Substitutions in a minibinder against a thioesterase domain-containing protein

The target was a thioesterase domain-containing protein, with this sequence: MSDKLRIAKQFIAALPYSGALGMELQELDGGVAVIDMPYDERLIGDPRTGVLHGGAVSALMDTCCGAAVMSHPSNPGGTATIDLRIEYLRAAVPGQRITARAECYHVTRNVAFVRATAQDEEDGSPVATATGSFTVEGKR

The starting binder, and first reference, was: HRRRRRLHVEKIEAYVDDDGNTVFVVYLKDDDGNDYVEEIYANYDDHYYYSYWGVLDYILYLL

Modelled complex:
């Protein structure tokens, strides 16, 4: 495991909100990030079915996109979300981990562009997809 | 940029202080085995997501 990945894993785990959701960074390199999180009954959106709230999925995707920007070789520093458009394609299967994969695919002077998917443990279409933009902050 | 000595990040923890600030505690070790601890205050304000990523950027800069 690279030193950068090891450090970023600990950082994600230490952040209050991502730590509370149990987010675990799995990959961080070349503008790509992979983060997963466990199913948590406290995050159920529909008590009748156990289906996870869409807001948990969006939080995971936003964090993963930010991590992808941080890993991009053209990004000189920190970042923040400008916008993120998420399409929720289907309910995630209750009880399964959700994995987000994000790619920062273009960096300009001021803006980094990202795309991402969120998947449960099923084969087939993603639970959600996203596109968005993030700030490009200079080195201090 | 320049490095005078190599520091290795051993562990990162965080807590929320009495004023509501998120404080990152970074445990560091140099090549001679000396231990260092650095506390980094992050803006807790929810409008400043970039302040958290800025903390990661700073930690990576220490390397």

Nothing was measured in a lab: the structures were computed, and each effect was judged from the predicted interface.

Round 1 changed isoleucine 12 to glutamine in the binder's first strand, and the binder was predicted to bind worse. Ile12 had made a backbone hydrogen bond to target Gln10 and rested against Gln10 and Phe11. Glutamine still touched both and hydrogen bonded to Gln10 and the backbone of target Ile7, but a polar amide was probably a poorer neighbour for the Phe11 ring. Isoleucine stayed.

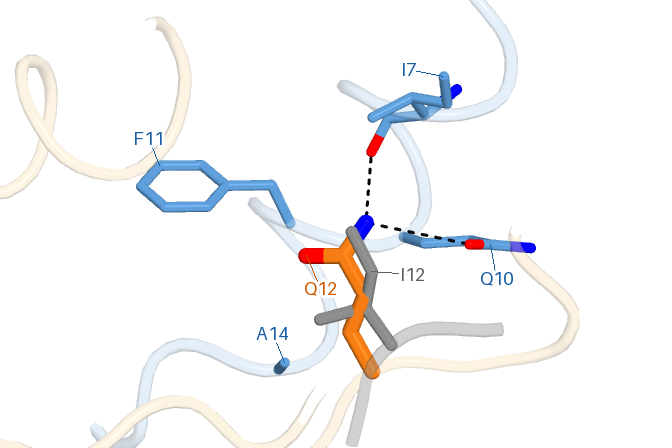
Isoleucine 12 to glutamine, with the old side chain gray, the new one orange, and target Ile7, Gln10, Phe11 and Ala14 blue. Each close-up shows one of several predicted models, with close polar atoms joined by dashes; some don't hold up in repeat predictions, and the text doesn't count them.

Round 2 combined tyrosine 50 to aspartate, in a loop, with tryptophan 53 to leucine, in the helix. Against the reference, the predicted outcome was a wash. Trp53 had reached target Phe11, Ile12, Thr63, Gly66, Ala67, Met70 and Thr79, whereas leucine kept only Gly66 and Met70. Asp50 retained the tyrosine's contact with target Ala80, adding Thr79 and a hydrogen bond to the Thr81 backbone. Binder Tyr49 also met target Thr63, and binder Tyr52 and Ile59 met Phe11. These gains may have offset the missing ring, but neither substitution was kept.

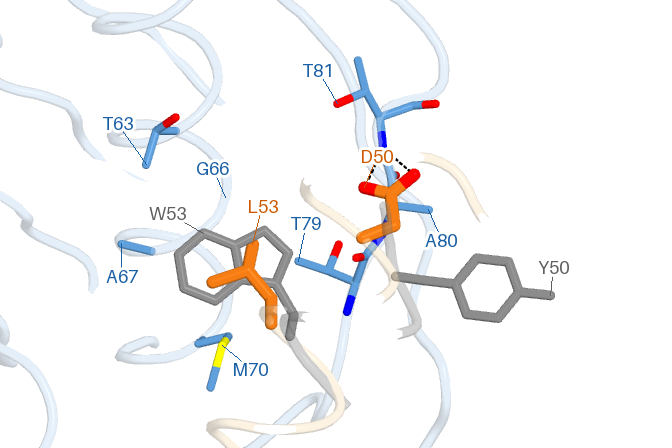
Tyrosine 50 to aspartate and tryptophan 53 to leucine, with target Gly66, Met70, Thr79, Ala80 and Thr81.

Round 3 took glutamate 10 to tryptophan in the first strand, and modelled engagement with the target remained steady. Glutamate had only grazed target Arg6 and Gln10. Tryptophan made a backbone hydrogen bond to Gln10, but its large ring found no steady packing partner. The reference stood.

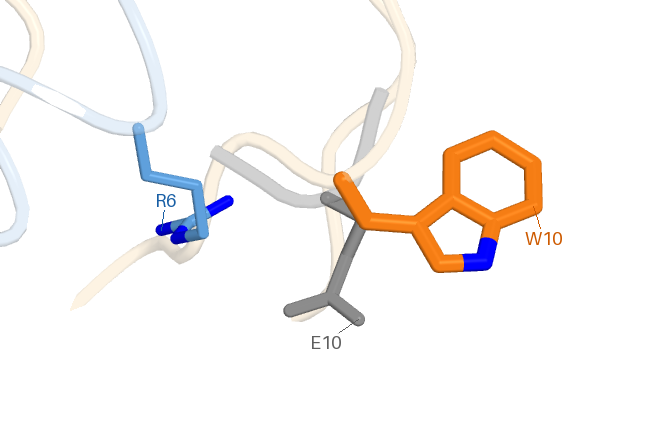
Glutamate 10 to tryptophan, beside target Arg6.

With glutamate 10 to serine and tryptophan 53 to leucine in round 4, the binder was expected to bind worse. Serine, like glutamate, only brushed target Arg6 and Gln10. Leu53 held target Gly66, Ala67 and Met70 but gave up the tryptophan's other partners. Binder Ile59 gained target Phe11, while binder Leu56 and Asp57 lost target Met70 and Gly77, respectively. Thinner packing along the helix was a plausible cause, though neither substitution was tested alone. Both were dropped.

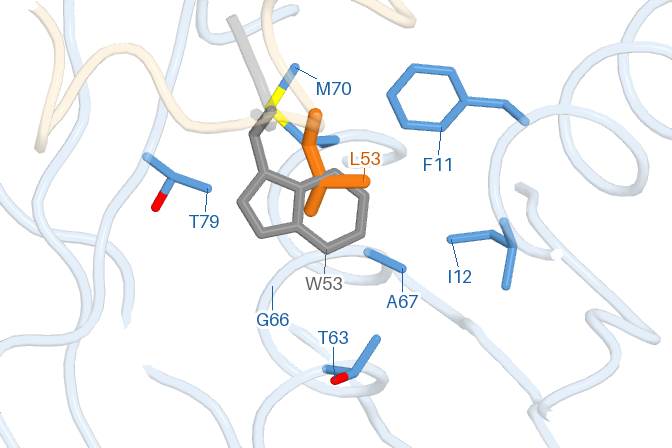
Tryptophan 53 to leucine, among target Phe11, Ile12, Thr63, Gly66, Ala67, Met70 and Thr79.

In round 5, the computed outcome for tyrosine 52 to methionine, in the helix, was neither gain nor loss. Both side chains lay against target Leu15, suggesting that this contact did not require an aromatic ring. Tyrosine was retained.

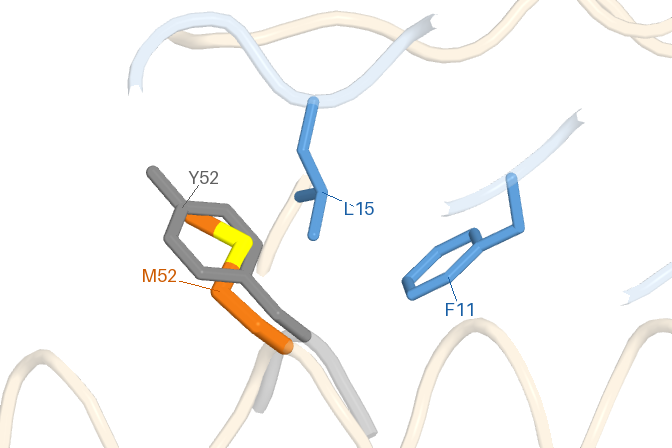
Tyrosine 52 to methionine, near target Phe11 and Leu15.

Round 6 paired arginine 2 to histidine, in the opening loop, with tyrosine 61 to aspartate, in the helix, and predicted engagement strengthened. Position 2 had no steady target contact before or after. Tyr61 had none either, but aspartate formed a salt bridge with target Lys139, already the partner of binder Asp57. That charge pairing was the likelier explanation, although the two substitutions were not separated. Both entered the new reference.

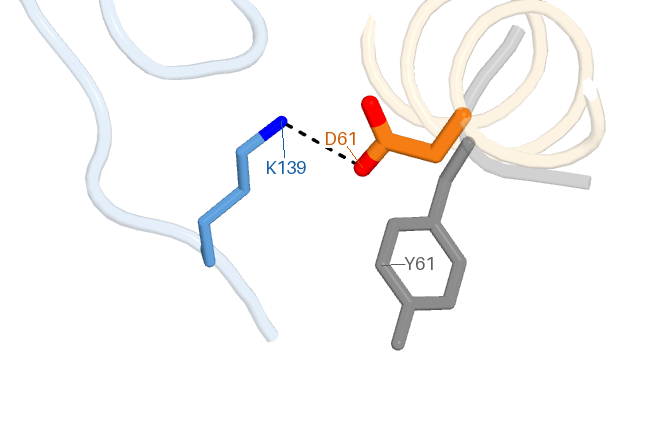
Tyrosine 61 to aspartate, with target Lys139.

When round 7 changed tryptophan 53 to histidine, the binder was predicted to bind far worse. The variant could not be placed on the target with confidence, so its contacts were unknown. The smaller, more polar ring presumably could not fill the largely nonpolar site that tryptophan had occupied among target Phe11, Ala67 and Met70. Tryptophan stayed.

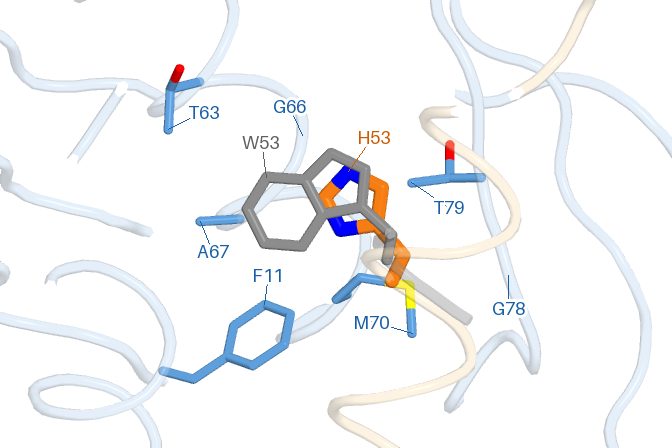
Tryptophan 53 to histidine, with target Phe11, Thr63, Gly66, Ala67, Met70 and Thr79.

Round 8 joined histidine 47 to phenylalanine, in a loop, with tryptophan 53 to phenylalanine, and the modelled outcome was a loss against the reference. Neither residue at position 47 held a steady target contact. Phe53 preserved most of the tryptophan's contacts but no longer reached target Phe11, while binder Asp57 picked up target Met70. The shorter reach may have been responsible, although an effect of the loop substitution could not be excluded. The pair was set aside.

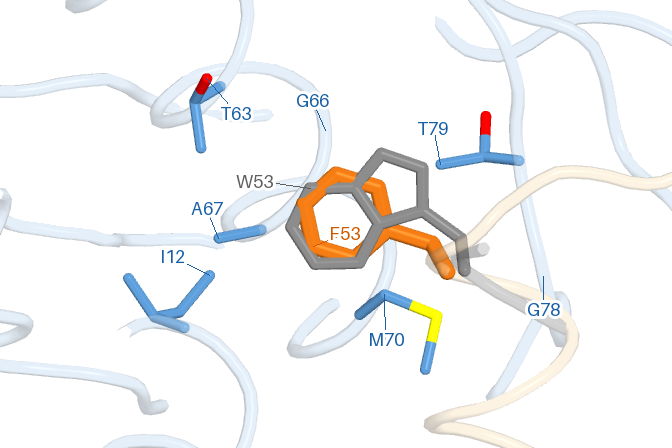
Tryptophan 53 to phenylalanine, with target Ile12, Thr63, Gly66, Ala67, Met70 and Thr79.

Round 9 changed phenylalanine 24 to tryptophan in the second strand, and computed engagement faded. Tryptophan kept the contacts with target Phe11 and Leu15 and added target Ala14, while binder Tyr52 gained Phe11. However, binder Ala14 parted from target Ala14, and binder Thr22 from target Pro16. The bulkier ring seemed to have crowded its neighbours off the surface, and it was not adopted.

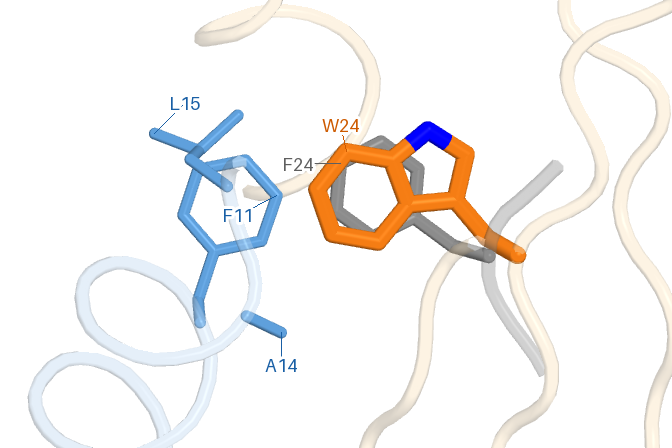
Phenylalanine 24 to tryptophan, against target Phe11, Ala14 and Leu15.

With tyrosine 52 to histidine in round 10, the binder was expected to bind about equally well. Histidine still leaned on target Leu15, and binder Ser51 gained a contact with target Ala80. Together with the methionine result, this suggested a tolerant position. The reference was unchanged.

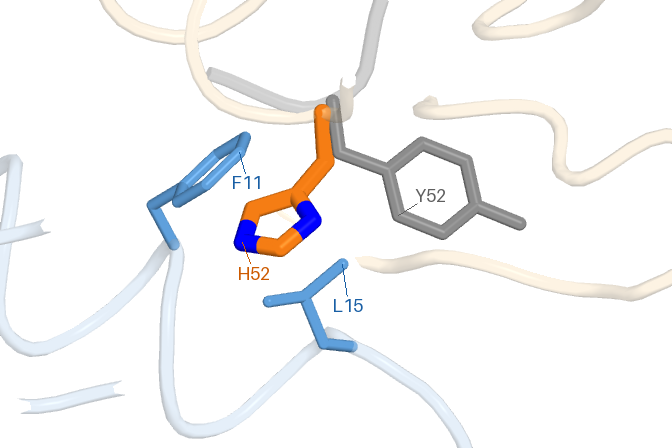
Tyrosine 52 to histidine, near target Phe11 and Leu15.

Round 11 took leucine 56 to valine in the helix, and the predicted outcome was a large loss. Leucine had sat against target Ala8, Phe11 and Met70. Valine exchanged Met70 for Ile7, and the binder shifted. Its Tyr52 and Ile59 met target Phe11 and Ile7, respectively, and its Asp57 formed a salt bridge with target Lys4. The strands, however, lost Val9's backbone hydrogen bond to target Arg6, along with contacts to target Ala14 and Pro16. The shorter, beta-branched side chain apparently could not seat helix and strands together. Leucine stayed.

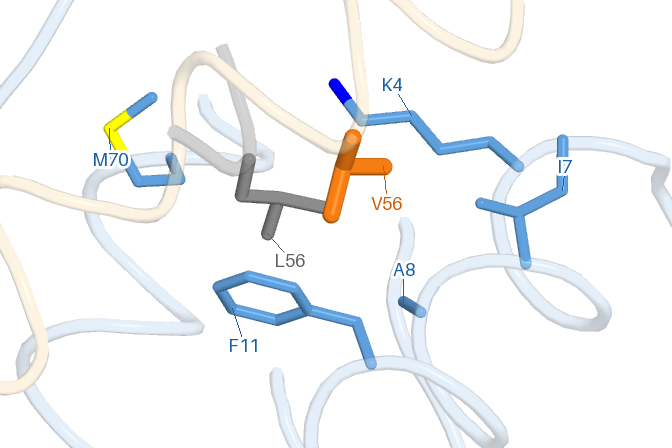
Leucine 56 to valine, among target Lys4, Ile7, Ala8, Phe11 and Met70.

Round 12 changed leucine 56 to glutamate, and modelled engagement fell sharply. No reliable bound arrangement emerged, and the substitution was discarded. Burying a charge among target Ala8, Phe11 and Met70 would probably be costly. Alongside valine, this suggested that the site needed both leucine's shape and its nonpolar character.

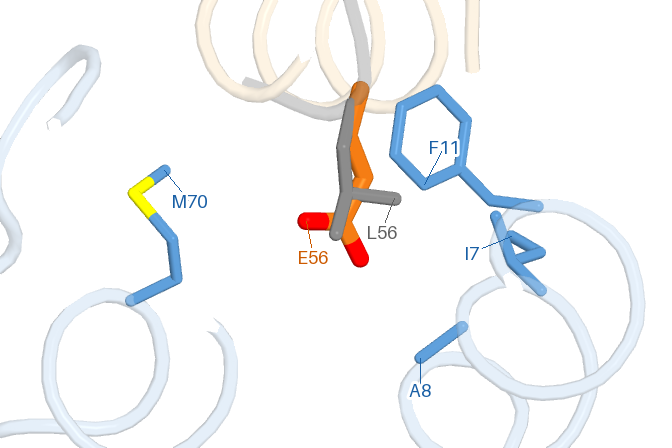
Leucine 56 to glutamate, with target Ile7, Ala8, Phe11 and Met70.

After round 13 changed leucine 63 to glutamine at the binder's C-terminus, the binder was predicted to bind better. Glutamine preserved leucine's contact with target Ile7 and added a hydrogen bond to target Asp3. Binder His8 also gained a hydrogen bond to target Arg6. This edge seemed to suit a side chain with a nonpolar stem and a polar tip, and the variant became the reference.

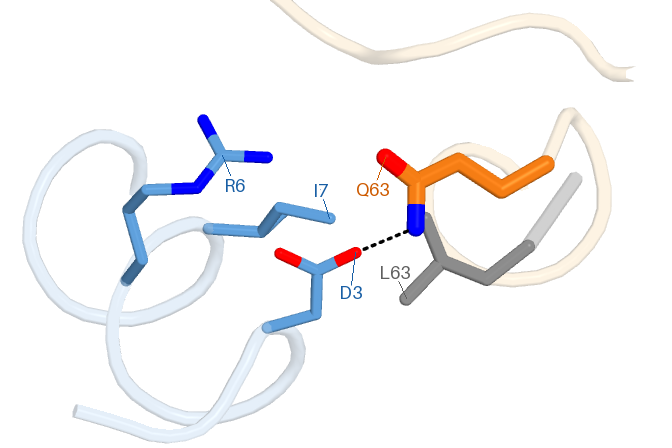
Leucine 63 to glutamine, beside target Asp3, Arg6 and Ile7.

In round 14, the computed outcome for serine 51 to glutamate, in the loop before the helix, was a wash. Serine had hydrogen bonded to the backbone of target Thr79 and touched Ala80, whereas glutamate made no lasting contact. Those loop interactions apparently contributed little. Serine was retained.

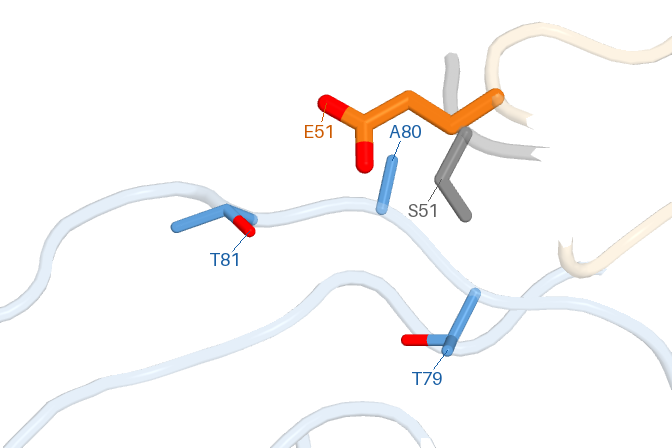
Serine 51 to glutamate, near target Thr79, Ala80 and Thr81.

Round 15 took tyrosine 48 to glutamate in the same loop, and predicted engagement held level. Tyrosine had no regular partner on the target. Glutamate lay against target Arg140 without forming a salt bridge, which may explain the lack of benefit. It was not carried forward.

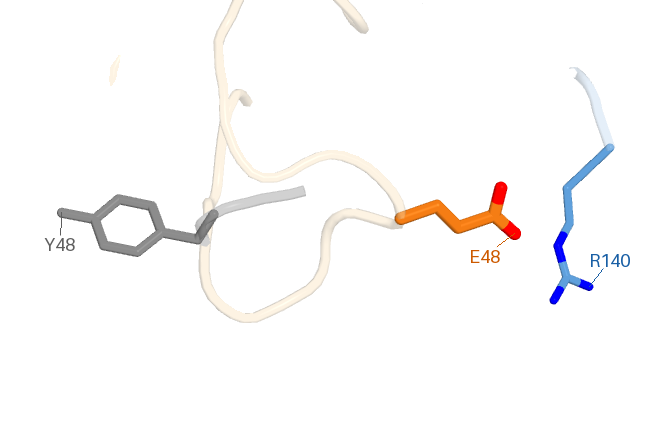
Tyrosine 48 to glutamate, near target Arg140, with the old binder laid onto the new pose.

With valine 16 to isoleucine in the first strand, the binder of round 16 was expected to bind about as well as the reference. Valine had made no steady contact, while the longer isoleucine reached target Pro16. The added nonpolar contact was perhaps too small to matter, and valine stayed.

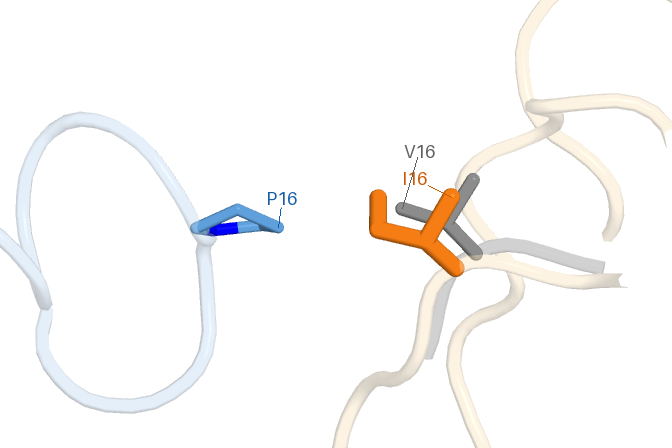
Valine 16 to isoleucine, beside target Pro16.

Round 17 changed tyrosine 44 to proline in a loop, and the modelled outcome was a gain. Neither residue touched the target consistently, so the contacts did not explain the result. Proline restricts the backbone and may have steadied the loop. The substitution joined the reference.

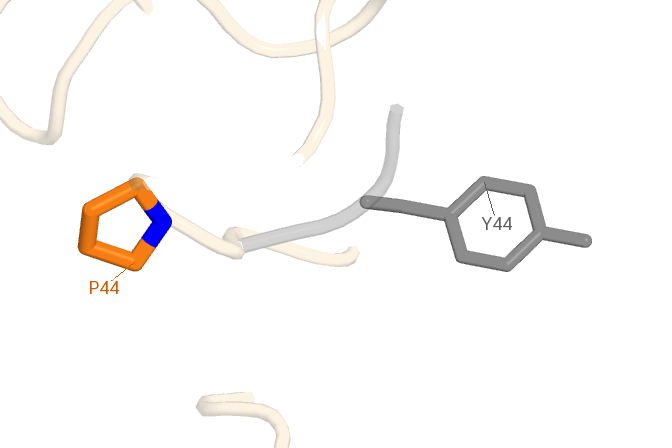
Tyrosine 44 to proline, with the old binder laid onto the new pose and no target residue close enough to draw.

Round 18 combined glutamate 10 to aspartate with isoleucine 12 to proline, and predicted engagement weakened greatly. In this reference, binder Glu10 and Ile12 both made backbone hydrogen bonds to target Gln10. Those bonds disappeared, as did the one from binder His8 to target Arg6. Asp10 only skimmed Arg6 and Gln10, and Pro12 touched Gln10 but lost target Phe11. Proline lacks a backbone amide hydrogen and may have distorted the strand, though aspartate's share was unknown. Neither was kept.

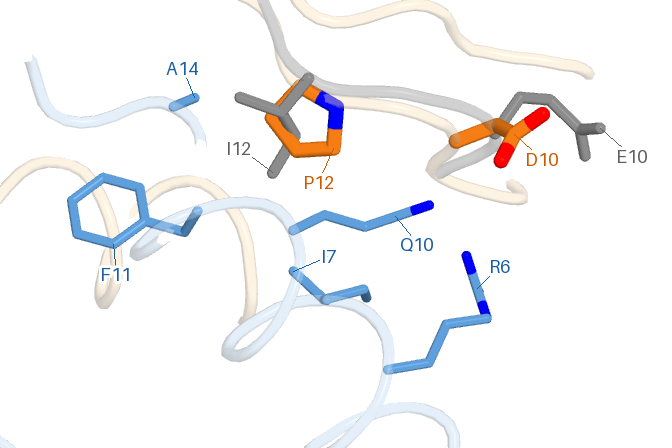
Glutamate 10 to aspartate and isoleucine 12 to proline, with target Arg6, Ile7, Gln10, Phe11 and Ala14.

The best design overall was the reference from round 17, which was predicted to bind far better than the start and had a confidently modelled interface. It carried arginine 2 to histidine, tyrosine 44 to proline, tyrosine 61 to aspartate and leucine 63 to glutamine.

Its sequence was: HHRRRRLHVEKIEAYVDDDGNTVFVVYLKDDDGNDYVEEIYANPDDHYYYSYWGVLDYILDLQ

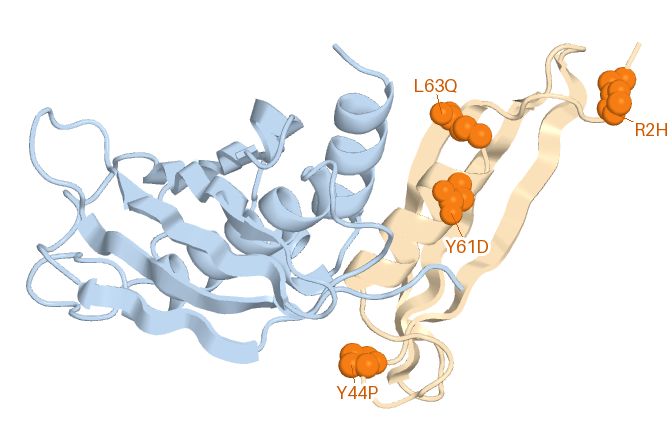
The whole final complex, with the target pale blue, the binder pale orange and the side chains that differ from the start as orange spheres.

The predictions favored a nonpolar core around target Phe11, carried by binder Ile12, Phe24, Trp53 and Leu56. That meant an aliphatic side chain at 12, a ring of phenylalanine's size at 24, a large aromatic at 53 and leucine's reach at 56, with the first strand making backbone hydrogen bonds to target Arg6 and Gln10. The favored changes lay outside this core: a polar tip at 63 beside target Asp3, proline at 44 and, probably, an acid at 61 facing target Lys139. Binder positions 16, 48, 51 and 52 tolerated the substitutions tried without benefit.

The predictions argued against shortening or charging Leu56, enlarging Phe24, and placing glutamine or, probably, proline at 12. They also disfavored shrinking Trp53, which broke even only when leucine there was accompanied by aspartate at 50.